# Mutational analysis of a minibinder against GldB

The surface covered by the binder on GldB, a gliding motility lipoprotein from Flavobacterium, combined aromatic side chains from helices, a largely nonpolar stretch of strands, and loops rich in polar and acidic residues. The binder was a helical miniprotein of 64 residues. All structures and effects on binding were a prediction model's estimates, presumably reasonable but never measured.

Target sequence: MKKYFLLLIFPLVLISCNGKSEIEKEIEKIEVGEVKIVRFDDVFYNSKPEDLPKLKEAYPYFFPQNFPDSVWVNNMNDPFMRQLKEETDKEFTKFNTLEADLESAFKHMKYYFNDFSTPEVFTIISDNESQRAVYSPEVVAIPINLYLGKDNKLYDGLPSYQVQTFEPNQIVPDVISSFATDYIAPAKNRTFLALIVYFGKELYMKDVIIPNATDAAKMGYTDEQELWAEENESEIWRYFIENKVLFDTDAKLAARFVNPAPFSKFYLELDNESPGRLGVWMGWQIVRAYMENNKDVTLQNLLNTDAKTIFDNSKYKPKK

Starting binder sequence: MTAEELWELAFEIRFGGGFSQEALARARRASEEHREELSPSERFFLKLQLSSGSSWRERRRRAR

A model of the two together, with the target as the first chain:
């Protein structure tokens, strides 16, 4: 009996030690150029109003011609913006790890998307607490002051369910999420299924592009919240089936199961123990099942496939 | 709406007190409709300005 357990453990340890797939080895060889973060927050808040002409010429992405100079001057001199900058500088002194993680993510993007061009990466200061990373071809902006760690005093008064994602480990997941509008076809109808599968595809991109991130980090959950979702997968699924929510077009379902919230609203005793956004988490499991059961489907094809086709061919069943 | 009207709306949403979820949705739709007319930097900036709702500063002002 003990020798039998040792043999089972031994193969698992060897697999873990040799864990890189052939695809991951191939991705590692891809050249995307060195990722160097441009600290636009340093550039801007260390400048004076008389520097604006030079800033506009050097950083056109941040200075549309349609806004008056007073917008930028007021921002430079704003005590609140400077407070956000000051706290950011206490927390972020080096970017080597983030630059390496972004380089790896961009190699994955290039592998799966032939048209991907490595963007320049900028940090900014944002006074919008809902701001996440923003991508368009050529540029990513990271509101670096929103990743200082959930206990930062700047976040006093913000809801816990929002602040739980204000962690450094959410930067790269949020950069991948920022690709969604350019890479994921919009939902074709207003069903709950179409909505949750859209976000499920966004999360599945993280499974592929940042495969070493934990499920909690990809979802923006705490480890406890991810475990809760996993332990209650069957009960969540049963609720959706029994209440016929998947093909329902009631917009209130988004508030209950998709939008950021302290918990999901089943209107049952379990609500208070649940994390928010369980519809999104379920959509993710449906997309995972689809890809597991349809191994010839490329990531690019998945992102352009409608939700009903994904669902009908997923063979999704909860694990528990 | 026209491209000029889009920029006026984006300014009003951010700085002019014209924020609403409806105004934001209108601006986002118009930005996509004008995608081919906008420069790369203009597309990025609109995406940045229209990516989320109200700010800390606006909430703190309203709480007063």
């Amino acid at each position: 009996m003990k020798k039998y357990f040792l043999l089972l453990i031994f193969p698992l340890v060897l697999i873990s030690c040799n864990g890189k797939s052939e695809i991951e080895k191939e991705i590692e060889k891809i050249e995307v150029g060195e990722v160097k973060i441009v600290r636009f927050d340093d550039v801007f808040y260390n400048s004076k109003p008389e520097d604006l002409p030079k800033l506009k010429e050097a950083y056109p992405y941040f200075f549309p011609q349609n806004f008056p100079d007073s917008v930028w001057v007021n921002n430079m001199n704003d005590p609140f913006m400077r407070q956000l900058k000051e706290e950011t500088d206490k927390e972020f002194t080096k970017f080597n790890t983030l630059e390496a993680d972004l380089e790896s993510a961009f190699k994955h993007m290039k592998y799966y998307f032939n048209d991907f061009s490595t963007p320049e990466v900028f940090t900014i200061i944002s006074d919008n607490e809902s701001q996440r990373a923003v991508y368009s071809p050529e540029v990513v902006a990271i509101p670096i002051n929103l990743y200082l760690g959930k206990d930062n005093k700047l976040y006093d008064g913000l809801p816990s369910y929002q602040v739980q994602t204000f962690e450094p480990n959410q930067i790269v997941p949020d950069v991948i999420s920022s690709f969604a509008t350019d890479y994921i076809a919009p939902a074709k109808n207003r069903t709950f299924l179409a909505l949750i599968v859209y976000f499920g595809k966004e999360l599945y991109m993280k499974d592929v592009i940042i495969p070493n991130a934990t499920d909690a980090a990809k979802m923006g959950y705490t480890d406890e919240q991810e475990l809760w979702a996993e332990e209650n997968e069957s009960e969540i699924w049963r609720y959706f089936i029994e209440n016929k929510v998947l093909f329902d077009t009631d917009a209130k379902l988004a508030a209950r199961f998709v939008n950021p919230a302290p918990f999901s609203k089943f209107y049952l005793e379990l609500d208070n123990e649940s994390p928010g956004r369980l519809g999104v988490w379920m959509g993710w499991q449906i997309v995972r099942a689809y890809m597991e059961n349809n191994k010839d489907v490329t990531l690019q094809n998945l992102l352009n496939t409608d939700a009903k086709t994904i669902f009908d061919n997923s063979k999704y069943k909860p694990k528990k | 709406m026209t491209a000029e009207e889009l920029w006026e709306l984006a300014f009003e949403i951010r700085f002019g007190g014209g924020f609403s979820q409806e105004a934001l949705a209108r601006a986002r739709r118009a930005s996509e409709e004008h995608r081919e007319e906008l420069s790369p930097s203009e597309r990025f900036f609109l995406k940045l300005q229209l990516s989320s709702g109200s700010s800390w500063r606006e909430r703190r002002r309203r709480a007063r």

Each round mutated the incumbent, the best binder up to that point, and was judged against it.

## 1. S41→P and S51→Q

The modelled interface improved with S41→P and S51→Q, and both were carried forward. Proline lay against target Y61, as serine had. Glutamine preserved the hydrogen bond to target Q131, but its greater length also let it rest against Q131 and V134 and bond to the backbone of R132. Binder F44 additionally met target Y135. The glutamine's reach was a plausible source of the gain, although neither mutation was tested alone.

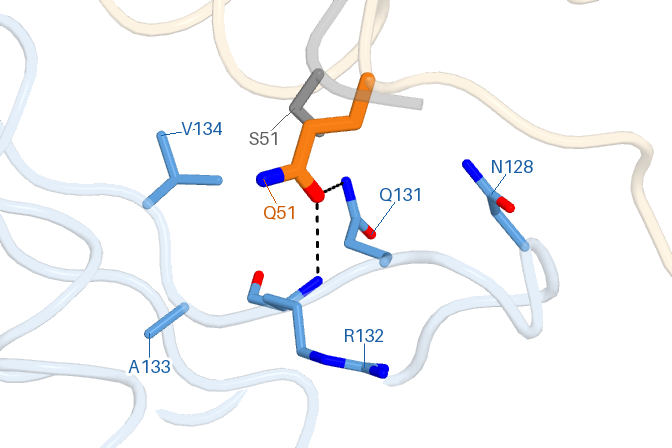
S51→Q beside target Q131, R132 and V134, with the old side chain in gray, the new one in orange and target residues in blue. Each close-up shows one of several predicted models, with close polar atoms joined by dashes; the text follows the consensus of the predictions, so the two can differ.

## 2. K47→A

Predicted affinity decreased with K47→A, so the incumbent stood. The lysine had laid its aliphatic stem on target V134, hydrogen-bonded to T181 and the Y135 backbone, and formed a salt bridge with D182. Alanine merely grazed V134. Binder R35 took over the pairing with target D182, apparently without making up for the lysine's other contacts.

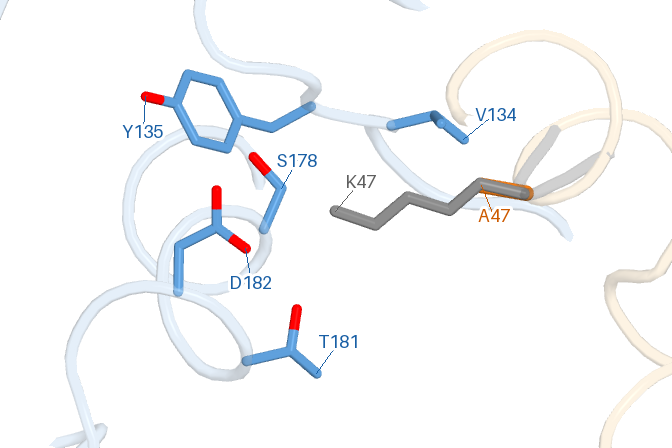
K47→A with target V134, Y135, T181 and D182.

## 3. L48→H

L48→H came out behind in the prediction and was discarded. Leucine had occupied a hydrophobic patch formed by target F62, I124 and V134. Histidine kept the backbone hydrogen bond to target Q131 and added one from its side chain, but gave up the nonpolar contacts. The polar interaction was probably poor compensation for leaving that patch uncovered.

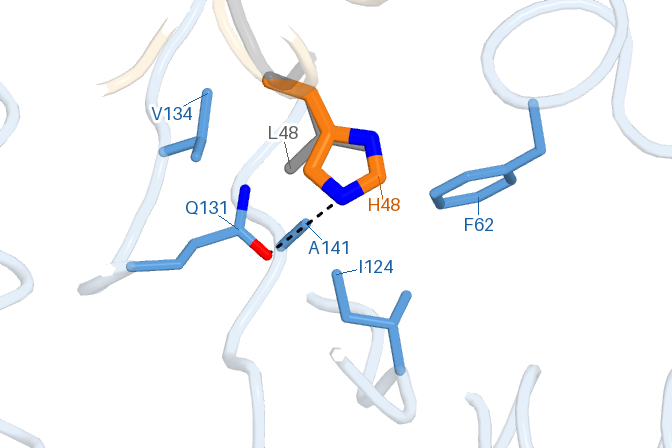
L48→H among target F62, I124, Q131 and V134.

## 4. F44→M and W56→E

Together, F44→M and W56→E were predicted to destabilize the complex severely, and neither was kept. Methionine still reached target V134, S136, V139 and A141, but lost the phenylalanine's aromatic partners Y61, F62 and Y135. The tryptophan had covered a broad site including target F80, L84, L146, Y155 and L158, whereas glutamate found no lasting contact, perhaps because target D127 and E129 repelled it. Either loss could have dominated.

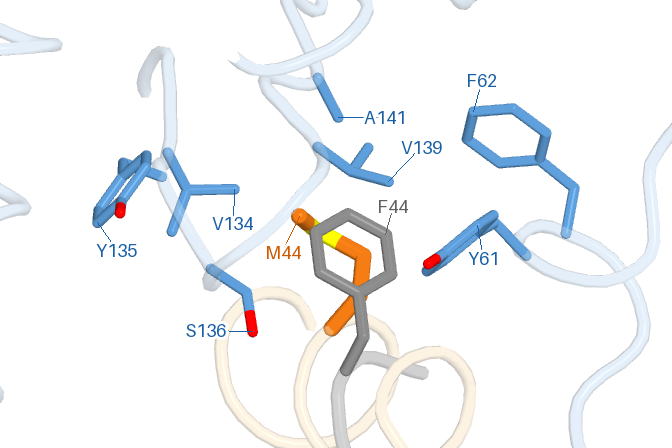
F44→M with target Y61, F62, V134, Y135 and V139.

## 5. S52→P and S54→M

With S52→P and S54→M, the design was more likely to bind, by the model, and became the incumbent. Both serines had only skimmed the target. Proline gained a backbone hydrogen bond to target N128, while methionine stayed in marginal contact with N128 and E129. Binder Q51 meanwhile lost its hydrogen bonds to target Q131 and R132, so the contacts alone did not explain the gain. Proline may have stiffened the binder's loop in a suitable shape.

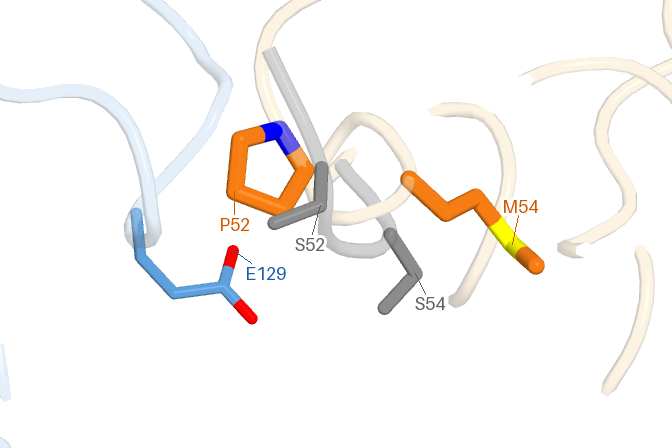
S52→P and S54→M near target E129.

## 6. L48→P

L48→P fell far behind the incumbent in the prediction and was rejected. The model could not place this binder reliably, leaving no new contacts to interpret. Proline lacks the amide hydrogen needed within a helix, so it probably distorted the binder's third helix as well as removing the leucine from target F62, I124 and V134.

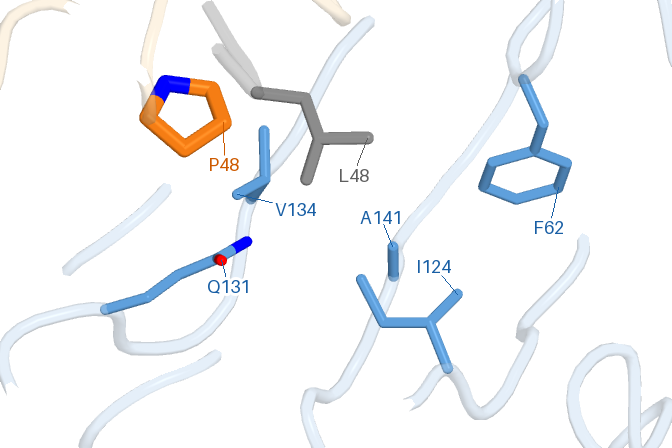
L48→P with target F62, I124 and V134.

## 7. R35→W and L48→F

The pair R35→W and L48→F sharply decreased predicted affinity, and the incumbent remained. Arginine had only brushed target D182, and tryptophan made no persistent contact. Phenylalanine lay against target I124, Q131 and V134, but lacked the leucine's contact with F62 and its backbone hydrogen bond to Q131. The ring may have fitted poorly despite being hydrophobic, although a cost from the tryptophan could not be excluded.

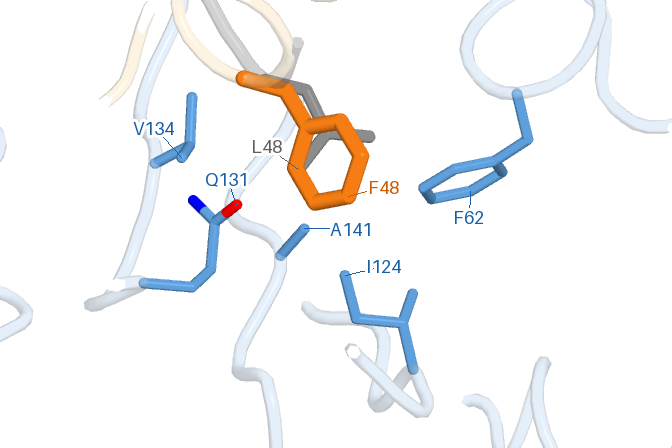
L48→F among target F62, I124, Q131 and V134.

## 8. R60→I

R60→I was predicted to stabilize the complex and was adopted. Isoleucine touched target F80 more lightly than arginine had, and binder L48 lost its backbone bond to target Q131. However, target D127 gained hydrogen bonds from binder S55 and the backbones of binder W56 and R57. The benefit therefore seemed indirect, arising from better seating of the start of the binder's fourth helix.

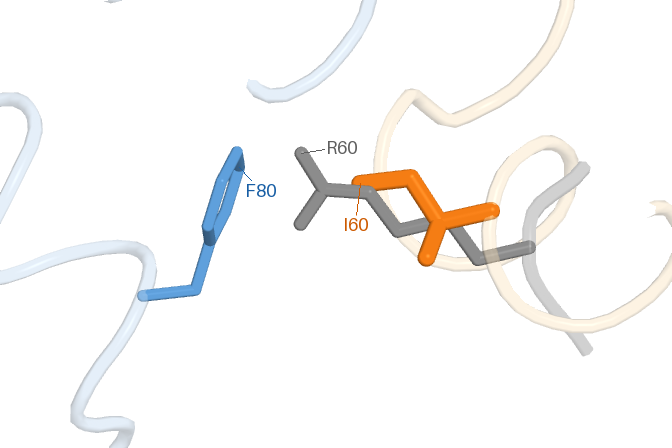
R60→I beside target F80.

## 9. A10→V and W56→L

A10→V and W56→L came out ahead in the prediction, giving a new incumbent. Valine, like alanine, scarcely reached target F67. Leucine retained the tryptophan's contacts with target F80, L84, D127 and E129, including the backbone bonds to D127, but relinquished L146, Y155 and L158.

Elsewhere, binder L48 and Q51 recovered their hydrogen bonds to target Q131, and Q51 its bond to target R132, while binder K47 lost its bond to target T181. The smaller side chain at position 56 may have let the binder settle differently, though its effect was not separated from the valine's.

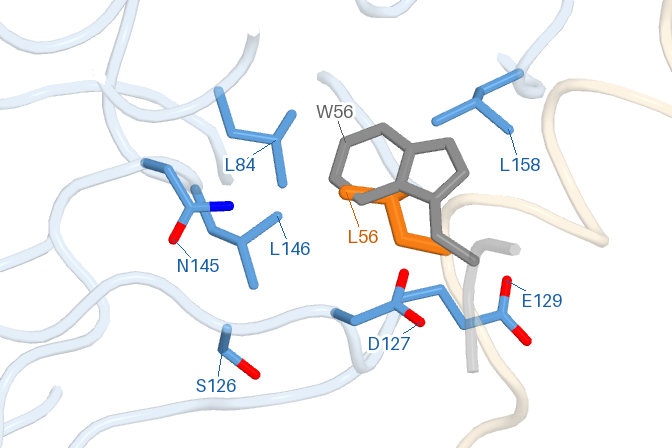
W56→L with target L84, D127, E129, L146 and L158.

## 10. E42→L and Q51→D

The modelled interface deteriorated markedly under E42→L and Q51→D, and both were dropped. Leucine gained contact with target P64, where glutamate had hardly engaged N66. Aspartate kept hydrogen bonds to target N128 and Q131 but no longer reached V134 or the R132 backbone, and binder L56 parted from target F80. A shorter side chain bringing negative charge near an acidic target loop was a plausible, unisolated cause.

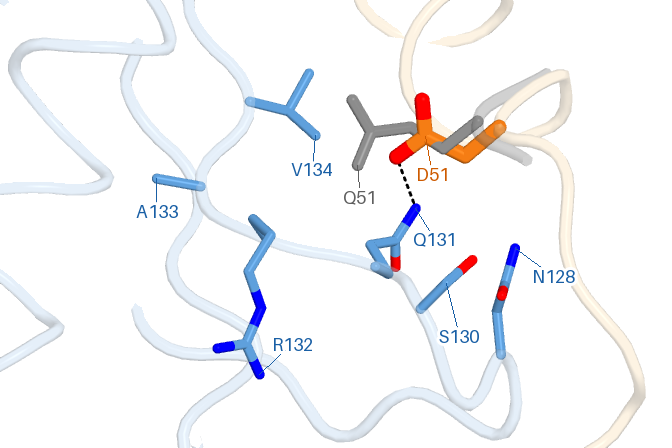
Q51→D with target N128, Q131, R132 and V134.

## 11. F44→K and S55→R

By the model, F44→K with S55→R was much less likely to bind, leaving the incumbent in place. Lysine formed a salt bridge with target E138 and a hydrogen bond to the P137 backbone, but abandoned F62, V134, V139 and A141. Arginine lost the serine's hydrogen bond to target D127 and, despite its complementary charge, formed no salt bridge there. The new polar contacts apparently could not offset these combined losses.

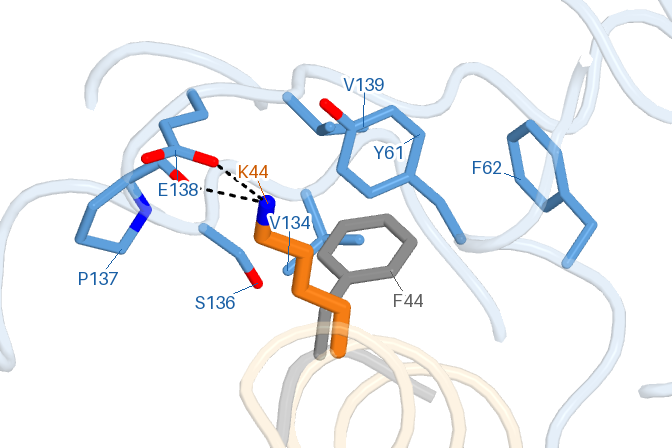
F44→K with target Y61, F62, P137, E138 and V139.

## 12. K47→Q and G53→Q

K47→Q and G53→Q caused a large decrease in predicted affinity and were not retained. Glutamine at position 47 lost the salt bridge to target D182, the bond to the Y135 backbone and close contact with V134. Position 53 remained at the fringe of the interface, and binder W7 slipped from target P64 and N66. The result was consistent with the need for lysine suggested by round 2, although replacing a flexible loop glycine may have added to the cost.

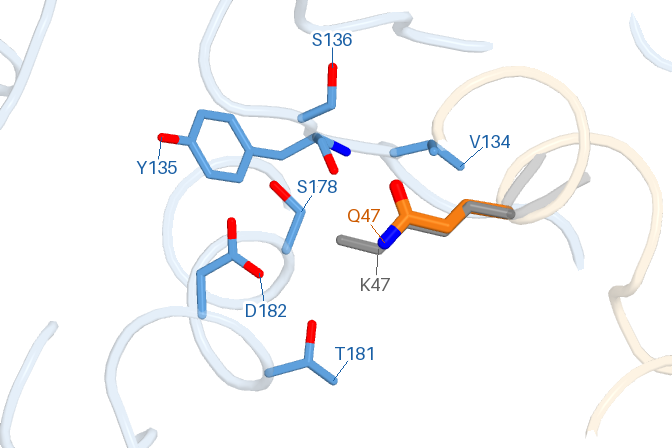
K47→Q with target V134, Y135, T181 and D182.

## 13. Q51→K and G53→Y

The prediction placed Q51→K with G53→Y behind the incumbent, which was kept. Tyrosine engaged the target as glycine had not, lying against D127 and N128 and hydrogen-bonding to D127. Lysine, however, lost the glutamine's hydrogen bonds to target N128, Q131 and R132, and binder W7 again left target P64 and N66. These losses presumably outweighed what the tyrosine added.

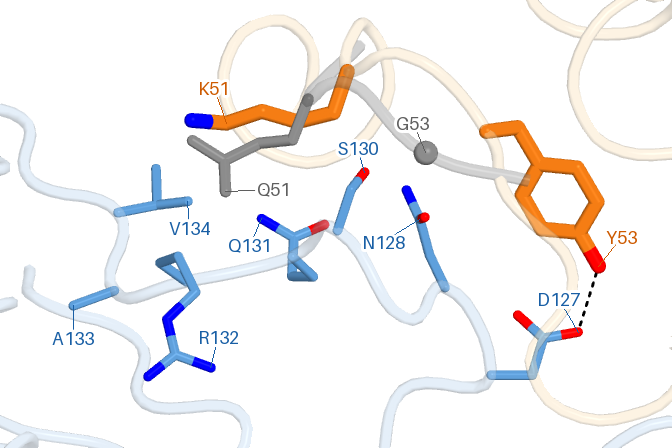
Q51→K and G53→Y with target D127, N128, Q131 and R132.

## 14. W7→D and R59→N

W7→D and R59→N were predicted to destabilize the complex greatly and were discarded. Tryptophan had spanned target P64, N66 and F67, whereas aspartate engaged only N66, with a hydrogen bond. Asparagine stayed against target L158 but lost the arginine's salt bridge to E129 and hydrogen bond to Q162. Nonpolar coverage and charge pairing were removed together, so their shares of the loss were unresolved.

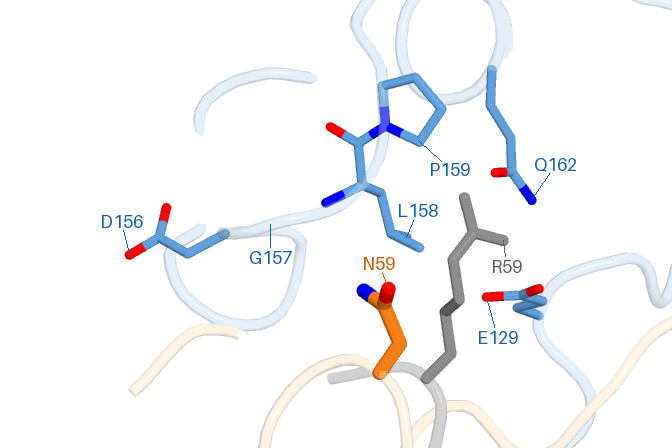
R59→N with target E129, L158 and Q162.

## 15. R64→F

With R64→F the modelled interface deteriorated, and the arginine was retained. Neither residue made sustained contact with the target from the binder's C terminus. Binder R59 lost its hydrogen bond to target Q162, but the contacts otherwise offered no explanation.

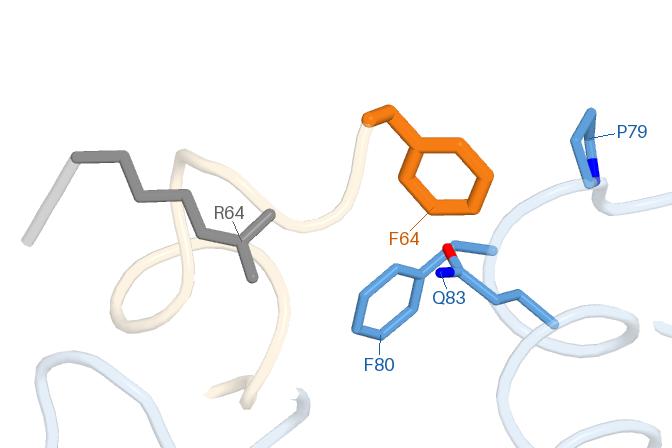
R64→F near target P79, F80 and Q83, with the old binder superimposed on the new pose.

## The final design and the preferences of GldB

The best design was the incumbent from round 9, which came out far ahead of the start in the prediction. It carried A10→V, S41→P, S51→Q, S52→P, S54→M, W56→L and R60→I, and its interface was modelled with confidence.

Final binder sequence: MTAEELWELVFEIRFGGGFSQEALARARRASEEHREELSPPERFFLKLQLQPGMSLRERIRRAR

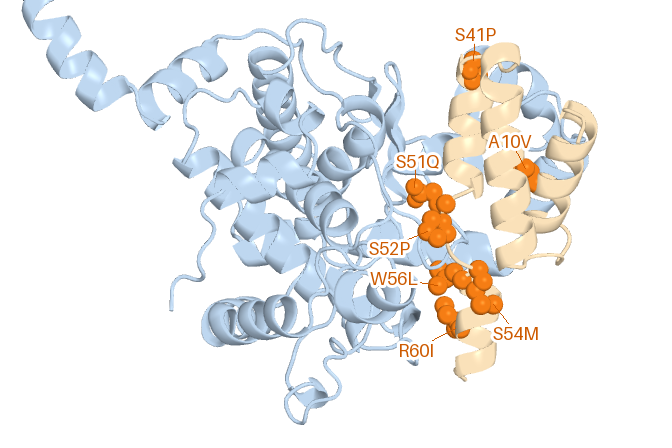
The final complex, with GldB in pale blue, the binder in pale orange and side chains that differ from the start as orange spheres.

The predictions favored a hydrophobic face on the binder's third helix, with aromatic F44 and aliphatic L48 against target F62 and the strands, flanked by cationic K47 paired with target D182. Binder W7, F11, F15 and F45 surrounded target F67, although only W7 was varied, and never alone. In the binder's loop, the favored designs had neutral, hydrogen-bonding Q51 followed by proline. Beyond it, binder S55 and the backbone of the fourth helix held target D127, binder R59 paired with target E129, and leucine at 56 and isoleucine at 60 sufficed near target F80.

The predictions argued against truncating binder K47, placing histidine or proline at 48, or putting phenylalanine at 64. Less certainly, because the mutations came in pairs, they disfavored removing the aromatic rings at 7 and 44, enlarging 48, charging 51, making 56 acidic, or neutralizing 47 or 59. New polar contacts gained at the expense of the hydrophobic contacts at 44 or 48 did not raise predicted affinity.